Researcher: The target is a Pseudovibrio protein containing a gamma-glutamylcyclotransferase AIG2-like domain, and the binder is a nanobody, numbered sequentially along its chain.

Target sequence: MEHLFVYGSLAPGASHEYLLTQVTGVWSRAYIRAHYQDRGFSEGAGYPALVPDELAEWLQGNVYSSEHLHRIWPDIDEWEGEEYVRVPVEVQCEDGSVLLAQAYVLRTLEQS

Starting nanobody: EVQLVESGGGLVQAGGSLRLSCVASGITVSKFTFAWYRQPPGNERDWVATIRRRDLKYADSVKGRFTVSRDNAKNTLYLQMNSLEPEDTATYYCWDHLSDIWGQGTLVTVSS

Backbone model:
Amino acid sequence: MEHLFVYGSLAPGASHEYLLTQVTGVWSRAYIRAHYQDRGFSEGAGYPALVPDELAEWLQGNVYSSEHLHRIWPDIDEWEGEEYVRVPVEVQCEDGSVLLAQAYVLRTLEQS
Amino acid sequence: EVQLVESGGGLVQAGGSLRLSCVASGITVSKFTFAWYRQPPGNERDWVATIRRRDLKYADSVKGRFTVSRDNAKNTLYLQMNSLEPEDTATYYCWDHLSDIWGQGTLVTVSS
């Protein structure tokens, strides 16, 4: 069972949710300690950024859970592009349990 | 560091055309997401167009009249503006999604 925390174009009802629903899975609400940056997403200009920070307030998002995410990671990585990298994060489910999920965060330019 | 420099602004009559350029340094134009915004006199910045790899998006107010493109060899973005109207009068900015850096802007004035 693998998990992806989403907060942008892959979310339920968003433009690219279809990339996740290629495989059978379940949506659930979850929370992460992180900063959210809209970066033009709400107006259609860009895509949001997530900055995980254990001192941040809880940010509400969604988790897609599936036994088959491993089949589609390449497709999702391709959509997210060079700007994003996939990293493990801890998220809190609505029942208070902690779940280890993946999330896409912006690449750091220091390497370039 | 990322730097963006716009040029090509000027005075043009309604119905005319103009091409703006945005030269980027510190980031590769072909790999990352960029947008054009504009700020009409006395108003907020408004999104105009986005280019993300092969994907192009436009605000409704400019669809069919404006085209965004890039020249990877010159690391430059373009905004081709056709059928210009007085309401297109604004300072035009290019914006880098990853770094959240703006250019200094180039003024476009469309006379009736």
């Amino acid at each position: 069972m693998e998990h992806l925390f989403v907060y942008g174009s892959l979310a339920p009802g968003a433009s690219h949710e279809y990339l996740l629903t290629q495989v059978t899975g379940v949506w659930s609400r979850a929370y992460i300690r992180a900063h959210y940056q809209d970066r033009g997403f709400s107006e259609g200009a860009g895509y949001p950024a997530l900055v995980p920070d254990e001192l941040a307030e809880w940010l509400q998002g969604n988790v897609y859970s599936s036994e088959h995410l491993h089949r589609i990671w390449p497709d999702i990585d391709e959509w997210e592009g060079e700007e994003y990298v996939r990293v493990p994060v801890e998220v809190q489910c609505e029942d208070g349990s902690v779940l280890l999920a993946q999330a896409y965060v912006l690449r750091t330019l220091e390497q370039s | 560091e990322v730097q963006l420099v716009e040029s090509g602004g000027g005075l043009v009559q309604a119905g005319g055309s103009l091409r703006l350029s945005c030269v980027a340094s510190g980031i590769t134009v072909s790999k990352f997401t960029f947008a054009w915004y504009r700020q009409p006199p006395g108003n907020e910045r408004d999104w105009v167009a986005t280019i993300r790899r092969r994907d192009l998006k436009y605000a409704d107010s400019v669809k069919g009249r404006f085209t965004v493109s890039r020249d990877n060899a010159k690391n430059t973005l373009y905004l081709q503006m056709n059928s210009l109207e007085p309401e297109d009068t604004a300072t035009y900015y290019c914006w880098d999604h990853l770094s959240d850096i703006w250019g200094q802007g180039t003024l476009v004035t469309v006379s009736s």

What is the site like?

Modeller: It is rich in glutamate. One stretch of the target runs from R39 to Y47, a second from E78 to Y84, and a third includes L106, R107 and L109. Acidic side chains therefore lie among aromatic rings, leucines and accessible backbone groups. All the structures and outcomes here come from a prediction model, and real binding could differ.

Researcher: The first step combines F32L in the binder's CDR1 with H97F in CDR3. What happens?

Modeller: Predicted affinity rises, and this becomes the parent, the design that later mutations build on. F97 gives up histidine's hydrogen bonds to the target's E83 and Y47 backbone, but still lies against R39, Y47, E83 and Y84 and now reaches L106. A nonpolar ring plausibly suits those aromatic and aliphatic surfaces. L32 keeps contact with target E83 and leaves E82, which forms a salt bridge with binder K31. Neither mutation can be credited alone.

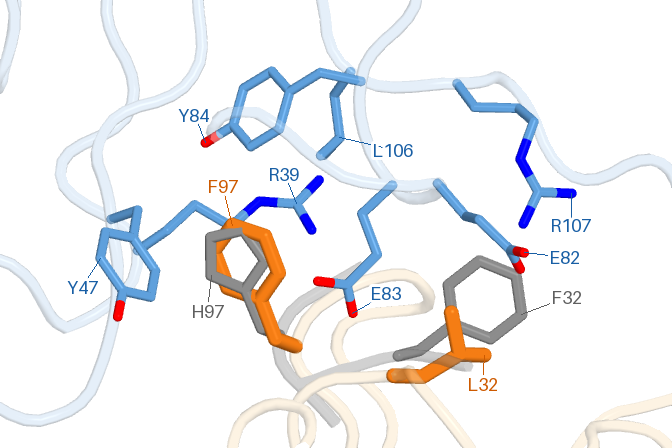
H97F and F32L near target R39, Y47, E82, E83, Y84 and L106, with old side chains gray, new ones orange and target residues blue. Throughout, dashed lines are the polar contacts of just the one model drawn; the text follows the consensus of the predictions, so the two can differ.

Researcher: What about reversing one with L32F, together with R53Y in CDR2?

Modeller: Predicted affinity falls. Binder R53 donates hydrogen bonds to the target backbone at E78 and W79, whereas tyrosine only grazes E78. F32 regains target E82, but the K31 salt bridge goes. New contacts elsewhere, including a hydrogen bond from binder D55 to target Y47, apparently do not compensate. Either mutation could be responsible.

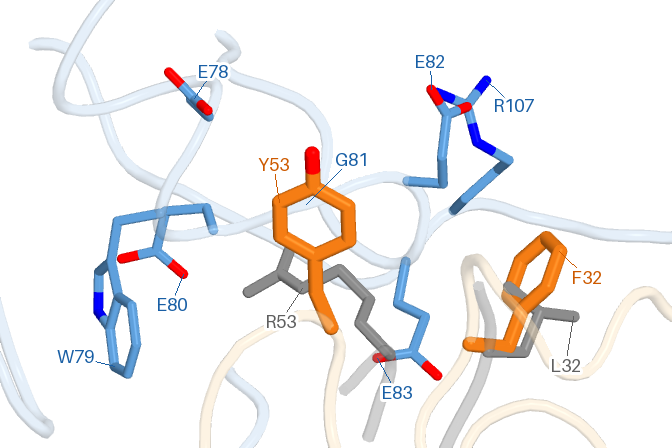
R53Y and L32F beside target E78, W79, E82 and E83.

Researcher: And K57L, also in CDR2?

Modeller: It brings a large fall in predicted affinity, and the model cannot place the binder reliably. In the parent, K57 hydrogen-bonds to the backbone of target G44. Leucine has no side-chain donor, so that bond may be an important anchor.

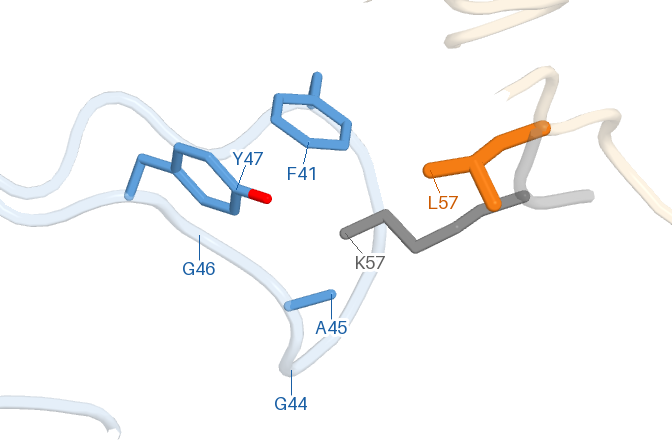
K57L near target G44, A45 and G46.

Researcher: How does L98F in CDR3 fare?

Modeller: Predicted affinity falls. Binder L98 rests against target E83, L106, R107 and L109, and its backbone hydrogen-bonds to R39. Phenylalanine loses both L106 and that bond, while binder W47 loses target E43, despite added packing by binder T33 and R52. The flat ring may sit less comfortably here than the branched leucine.

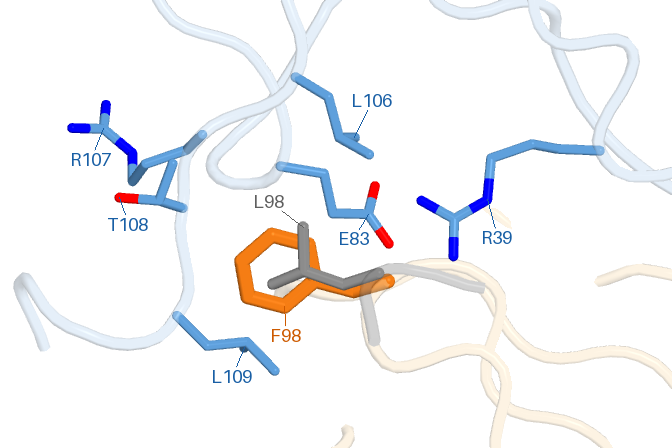
L98F among target R39, E83, L106, R107 and L109.

Researcher: What does L98W do at the same position?

Modeller: Predicted affinity rises, and W98 joins L32 and F97 in the new parent. Tryptophan preserves leucine's contacts, extends to target E82 and hydrogen-bonds to the R107 backbone. Its indole offers a broad face and an NH donor, which phenylalanine lacks, so the gain probably involves more than aromatic bulk. Binder L32, T33 and R52 also add packing on target E82, Y47 and W79 respectively, although the K31 salt bridge disappears.

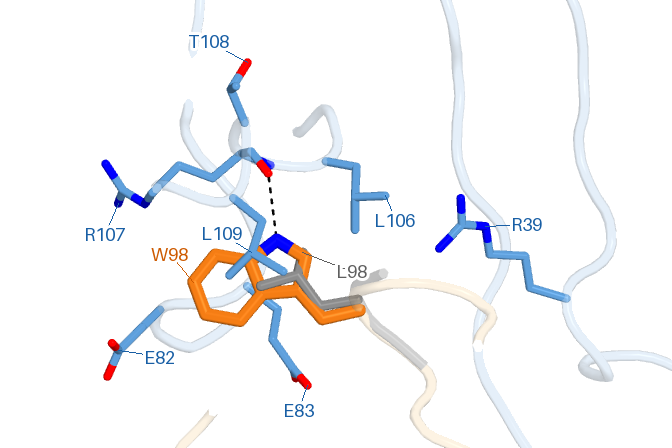
L98W among target R39, E82, E83, L106, R107 and L109.

Researcher: Next is W98E with D100Q, both in CDR3.

Modeller: Predicted affinity falls sharply, with no dependable binding pose. Glutamate removes the indole and would put negative charge near target E82 and E83. Binder D100 only brushes target R39 in the parent, so W98E is the likelier cause, though this step does not separate them.

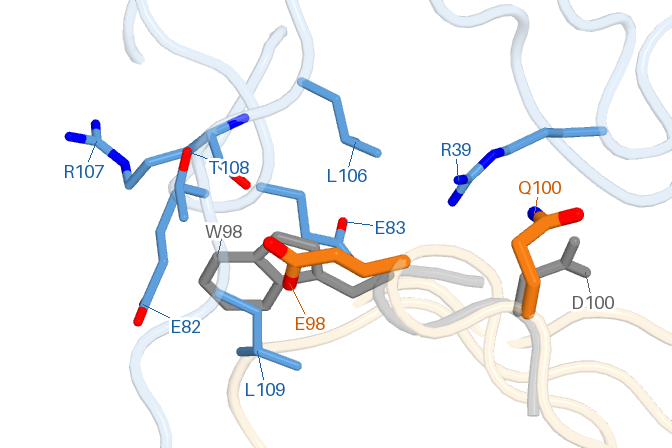
W98E and D100Q, laid onto the parent's pose, near target R39, E82, E83 and R107.

Researcher: What comes of R52K and K57E in CDR2?

Modeller: The fall in predicted affinity is large. K52 retains arginine's packing on target Y47 and W79 and its hydrogen bonds to the W79 and E80 backbone. E57, however, cannot donate to the target's G44 backbone and finds no lasting partner. Binder framework residue Y37 also leaves target E43 and A45 for the G40 backbone. Trouble at position 57 would agree with K57L, but R52K may contribute.

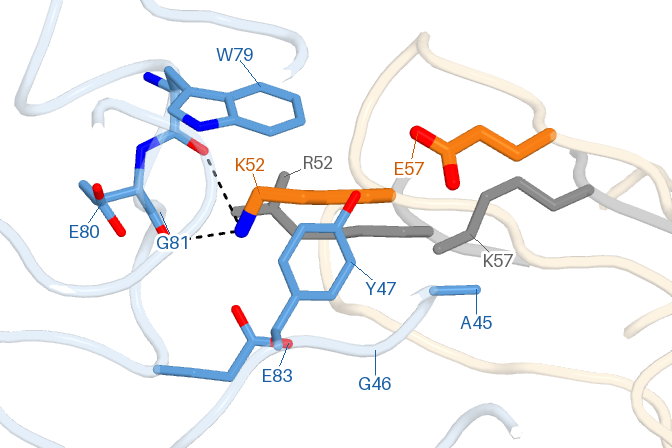
R52K and K57E near target A45, Y47, W79 and E80.

Researcher: And R52N alone?

Modeller: Predicted affinity falls steeply. Asparagine touches and hydrogen-bonds to target Y47, but loses the W79 packing and the bonds to the W79 and E80 backbone. Binder R54 picks up W79, seemingly without making up the loss. Since lysine keeps those contacts, reaching them probably takes a long side chain with a donor at its tip.

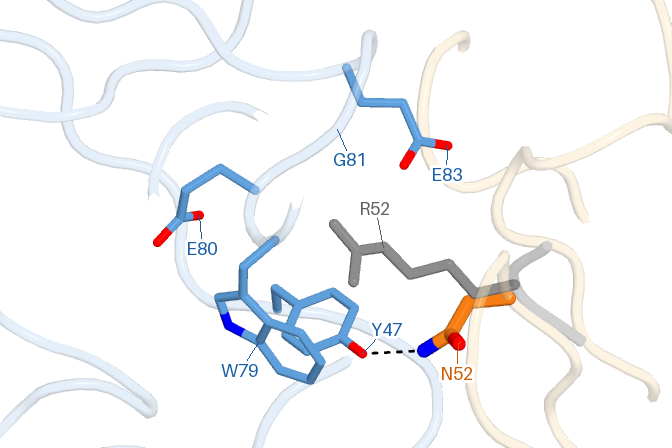
R52N beside target Y47, W79 and E80.

Researcher: Moving to CDR1, what about T33I?

Modeller: Predicted affinity falls a long way, and the binder's placement becomes uncertain. The parent's T33 lies against target Y47 and hydrogen-bonds to E83 through both backbone and side chain. Isoleucine is similarly branched, but larger and without a hydroxyl, so it may crowd the spot and deprive the carboxylate of a partner.

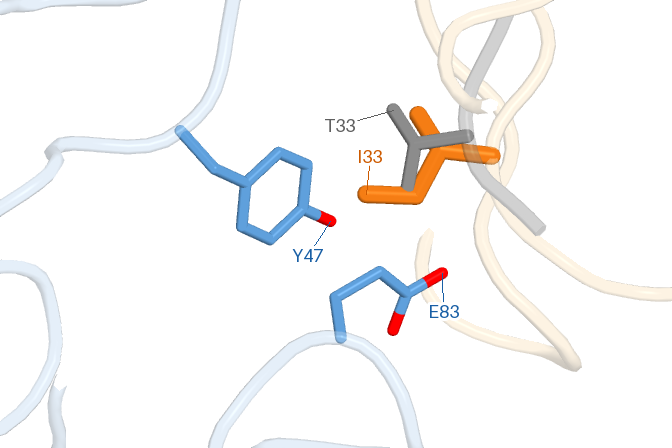
T33I beside target Y47 and E83.

Researcher: Suppose R52I in CDR2 is paired with F97D in CDR3.

Modeller: Again predicted affinity falls heavily, and no convincing pose emerges. Isoleucine cannot supply arginine's hydrogen bonds to the target's W79 and E80 backbone. Aspartate strips away the ring lying against target Y47, Y84 and L106 and would bring a negative charge close to E83. Either might be enough.

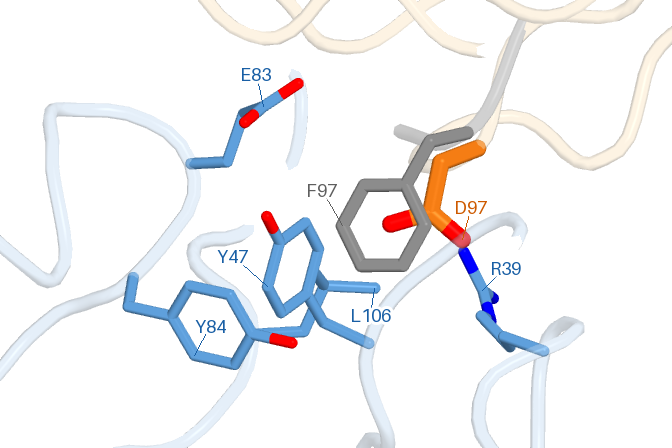
F97D, laid onto the parent's pose, among target R39, Y47, E83, Y84 and L106.

Researcher: How about T33V in CDR1 with F97Y in CDR3?

Modeller: Together they produce a large fall in predicted affinity, leaving the pose unresolved. Valine is about threonine's size but lacks the hydroxyl that bonds to target E83. Tyrosine adds a hydroxyl to the ring sitting among target Y47, Y84 and L106. Both are small changes in shape, and the pair cannot tell us which matters more.

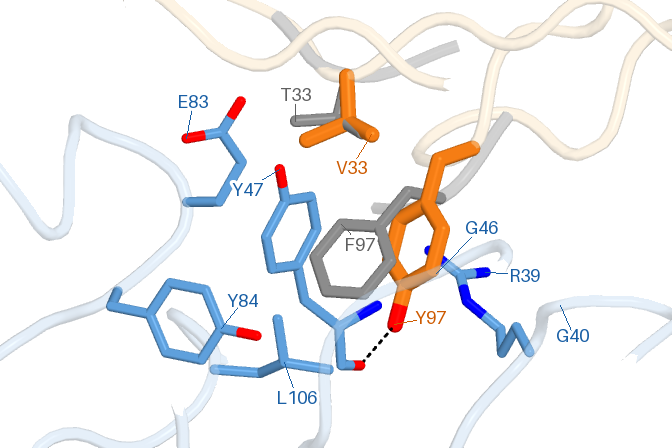
F97Y and T33V near target R39, Y47, E83 and Y84.

Researcher: And T33I with W98F?

Modeller: Predicted affinity falls far below the parent's, without a trustworthy pose. Binder position 33 loses its hydroxyl for target E83, and position 98 its donor for the R107 backbone. T33I alone already has this effect, so we learn little about W98F.

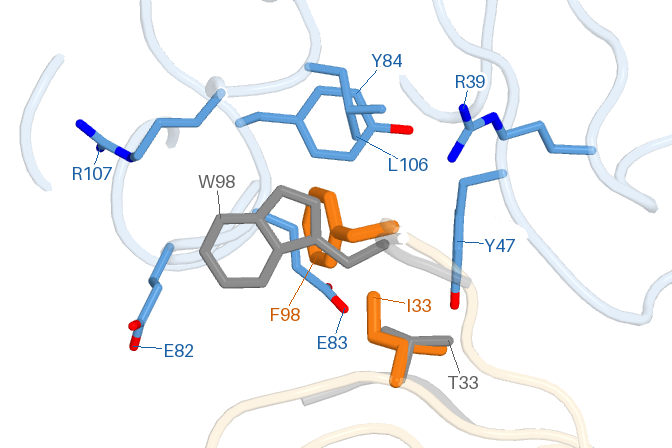
W98F and T33I, laid onto the parent's pose, near target Y47, E83, L106 and R107.

Researcher: What follows from L32V in CDR1 and R53F in CDR2?

Modeller: A steep fall in predicted affinity. The shorter V32 keeps target E83 but loses E82. F53 only skims target E78, W79 and G81, without arginine's bonds to the backbone. Binder K31 and R52 gain salt bridges to target E82 and E83 respectively, yet these do not rescue the design. Both aromatic replacements of R53 lose its hydrogen bonds, which suggests those matter, but each comes with a mutation at position 32.

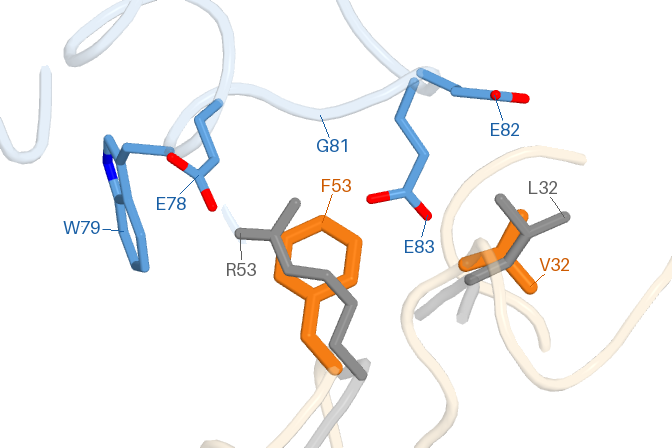
R53F and L32V near target E78, W79, G81, E82 and E83.

Researcher: What if CDR1 takes L32Y and T33F?

Modeller: Predicted affinity falls drastically, and the model settles on no clear arrangement. Adjacent rings would have to fit where binder L32 and T33 meet target E82, E83 and Y47, and the threonine hydroxyl is gone. Crowding and lost hydrogen bonding are both plausible.

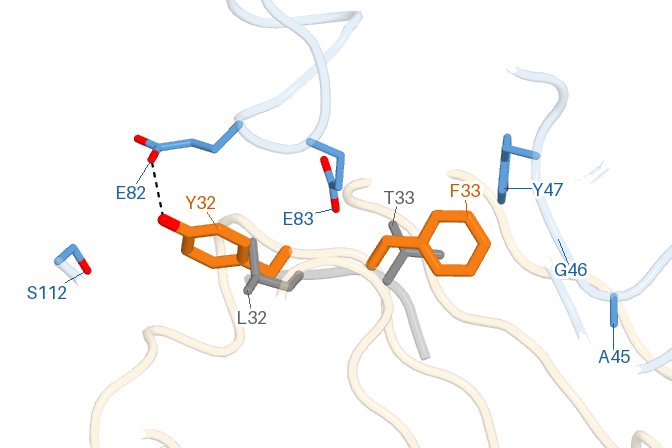
T33F and L32Y near target Y47, E82 and E83.

Researcher: Back in CDR3, what does F97V do?

Modeller: It causes a large fall in predicted affinity, with the binder no longer placed reliably. F97 spans target R39, Y47, E83, Y84 and L106. Valine is nonpolar too but probably too short to bridge them, so hydrophobicity alone seems insufficient.

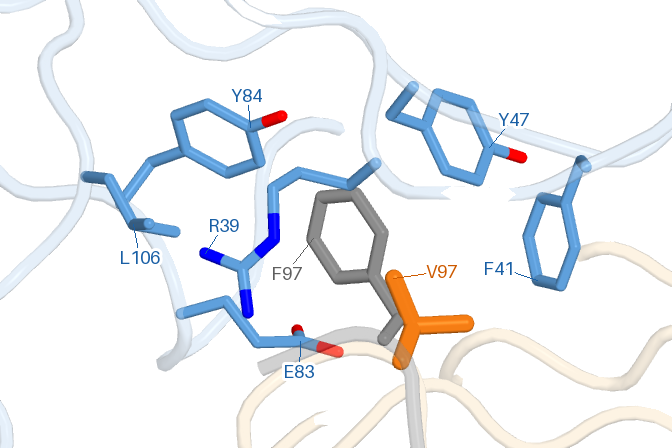
F97V among target R39, Y47, E83, Y84 and L106.

Researcher: And T50L in CDR2?

Modeller: Predicted affinity falls sharply, and the pose is again uncertain. Binder T50 sits against target A45 and hydrogen-bonds to its backbone. Leucine removes the hydroxyl and adds bulk where a close approach to the target's main chain seems necessary.

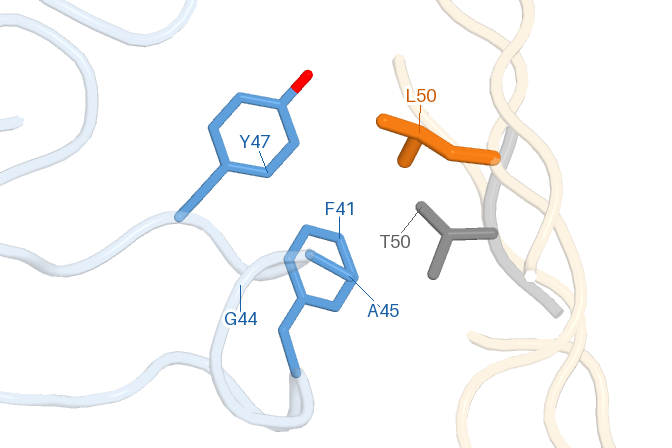
T50L beside target G44, A45 and Y47.

Researcher: How do F97D and W98E behave together in CDR3?

Modeller: The fall in predicted affinity is severe, with no credible pose. Both rings that cover target E83 and L106 give way to carboxylates. Even with target R39 and R107 nearby, lost packing and repulsion from the glutamates probably dominate.

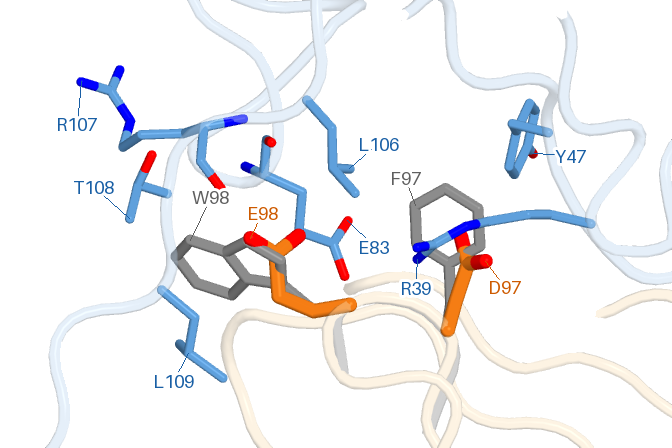
W98E and F97D, laid onto the parent's pose, near target R39, E83, L106 and R107.

Researcher: What about F97Y on its own?

Modeller: Predicted affinity falls greatly. Tyrosine keeps most of phenylalanine's contacts and adds hydrogen bonds to target Y84 and the Y47 backbone, though it loses the packing on E83. The contacts do not readily explain so large a fall. Accommodating the hydroxyl might shift the ring. It also means the earlier T33V and F97Y result cannot be pinned on valine.

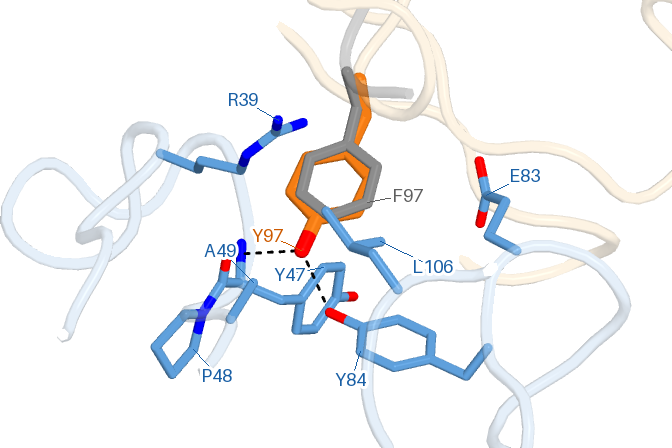
F97Y among target R39, Y47, E83, Y84 and L106.

Researcher: And T33H in CDR1?

Modeller: Predicted affinity falls steeply, and no well-defined pose remains. Histidine can hydrogen-bond, but its ring is bulkier than threonine and presents its donor differently. Taken with isoleucine, this suggests that the space by target Y47 and E83 calls for both small size and a well-placed polar group.

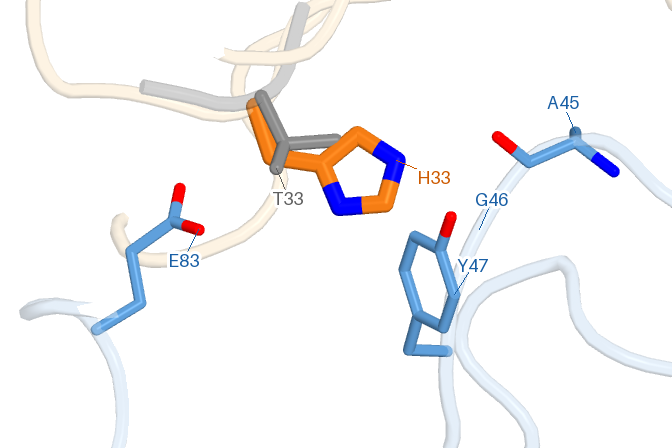
T33H, laid onto the parent's pose, beside target Y47 and E83.

Researcher: Which design is best overall?

Modeller: The one carrying F32L, H97F and L98W. Its predicted affinity is far above that of the starting nanobody, and the modelled interface has moderate confidence.

Final nanobody: EVQLVESGGGLVQAGGSLRLSCVASGITVSKLTFAWYRQPPGNERDWVATIRRRDLKYADSVKGRFTVSRDNAKNTLYLQMNSLEPEDTATYYCWDFWSDIWGQGTLVTVSS

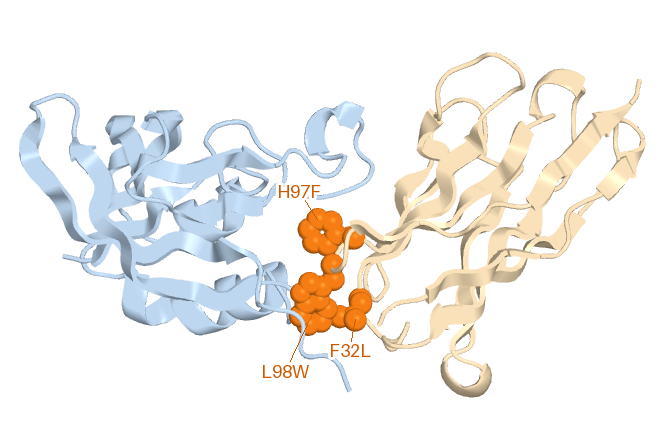
The whole final complex, with the target pale blue, the binder pale orange and side chains that differ from the start as orange spheres.

Researcher: So what does this target want from a binder?

Modeller: The predictions favor a pair of aromatic rings in CDR3, supported by precisely placed hydrogen bonds. Binder position 97 does best with phenylalanine against target R39, Y47, E83, Y84 and L106. Position 98 prefers tryptophan, covering target L106 and L109 while bonding to the R107 backbone.

Around them, the predictions favor small hydroxyl-bearing threonines at binder positions 33 and 50, for target E83 and the A45 backbone. Long, positively charged donors suit positions 52 and 57, reaching the target backbone at W79, E80 and G44. R53 and L32 belong to the best design too, though neither is tested alone. Framework residues Y37 and W47, never mutated, cover the target's E43 to A45 stretch.

What the predictions disfavor is bulk at binder positions 33 and 50, asparagine at 52, leucine at 57, valine or tyrosine at 97, and phenylalanine at 98. Every combination placing an acid at 57, 97 or 98 also fares poorly. Extra hydrogen bonds or salt bridges do not guarantee higher predicted affinity when existing packing or backbone bonds are lost.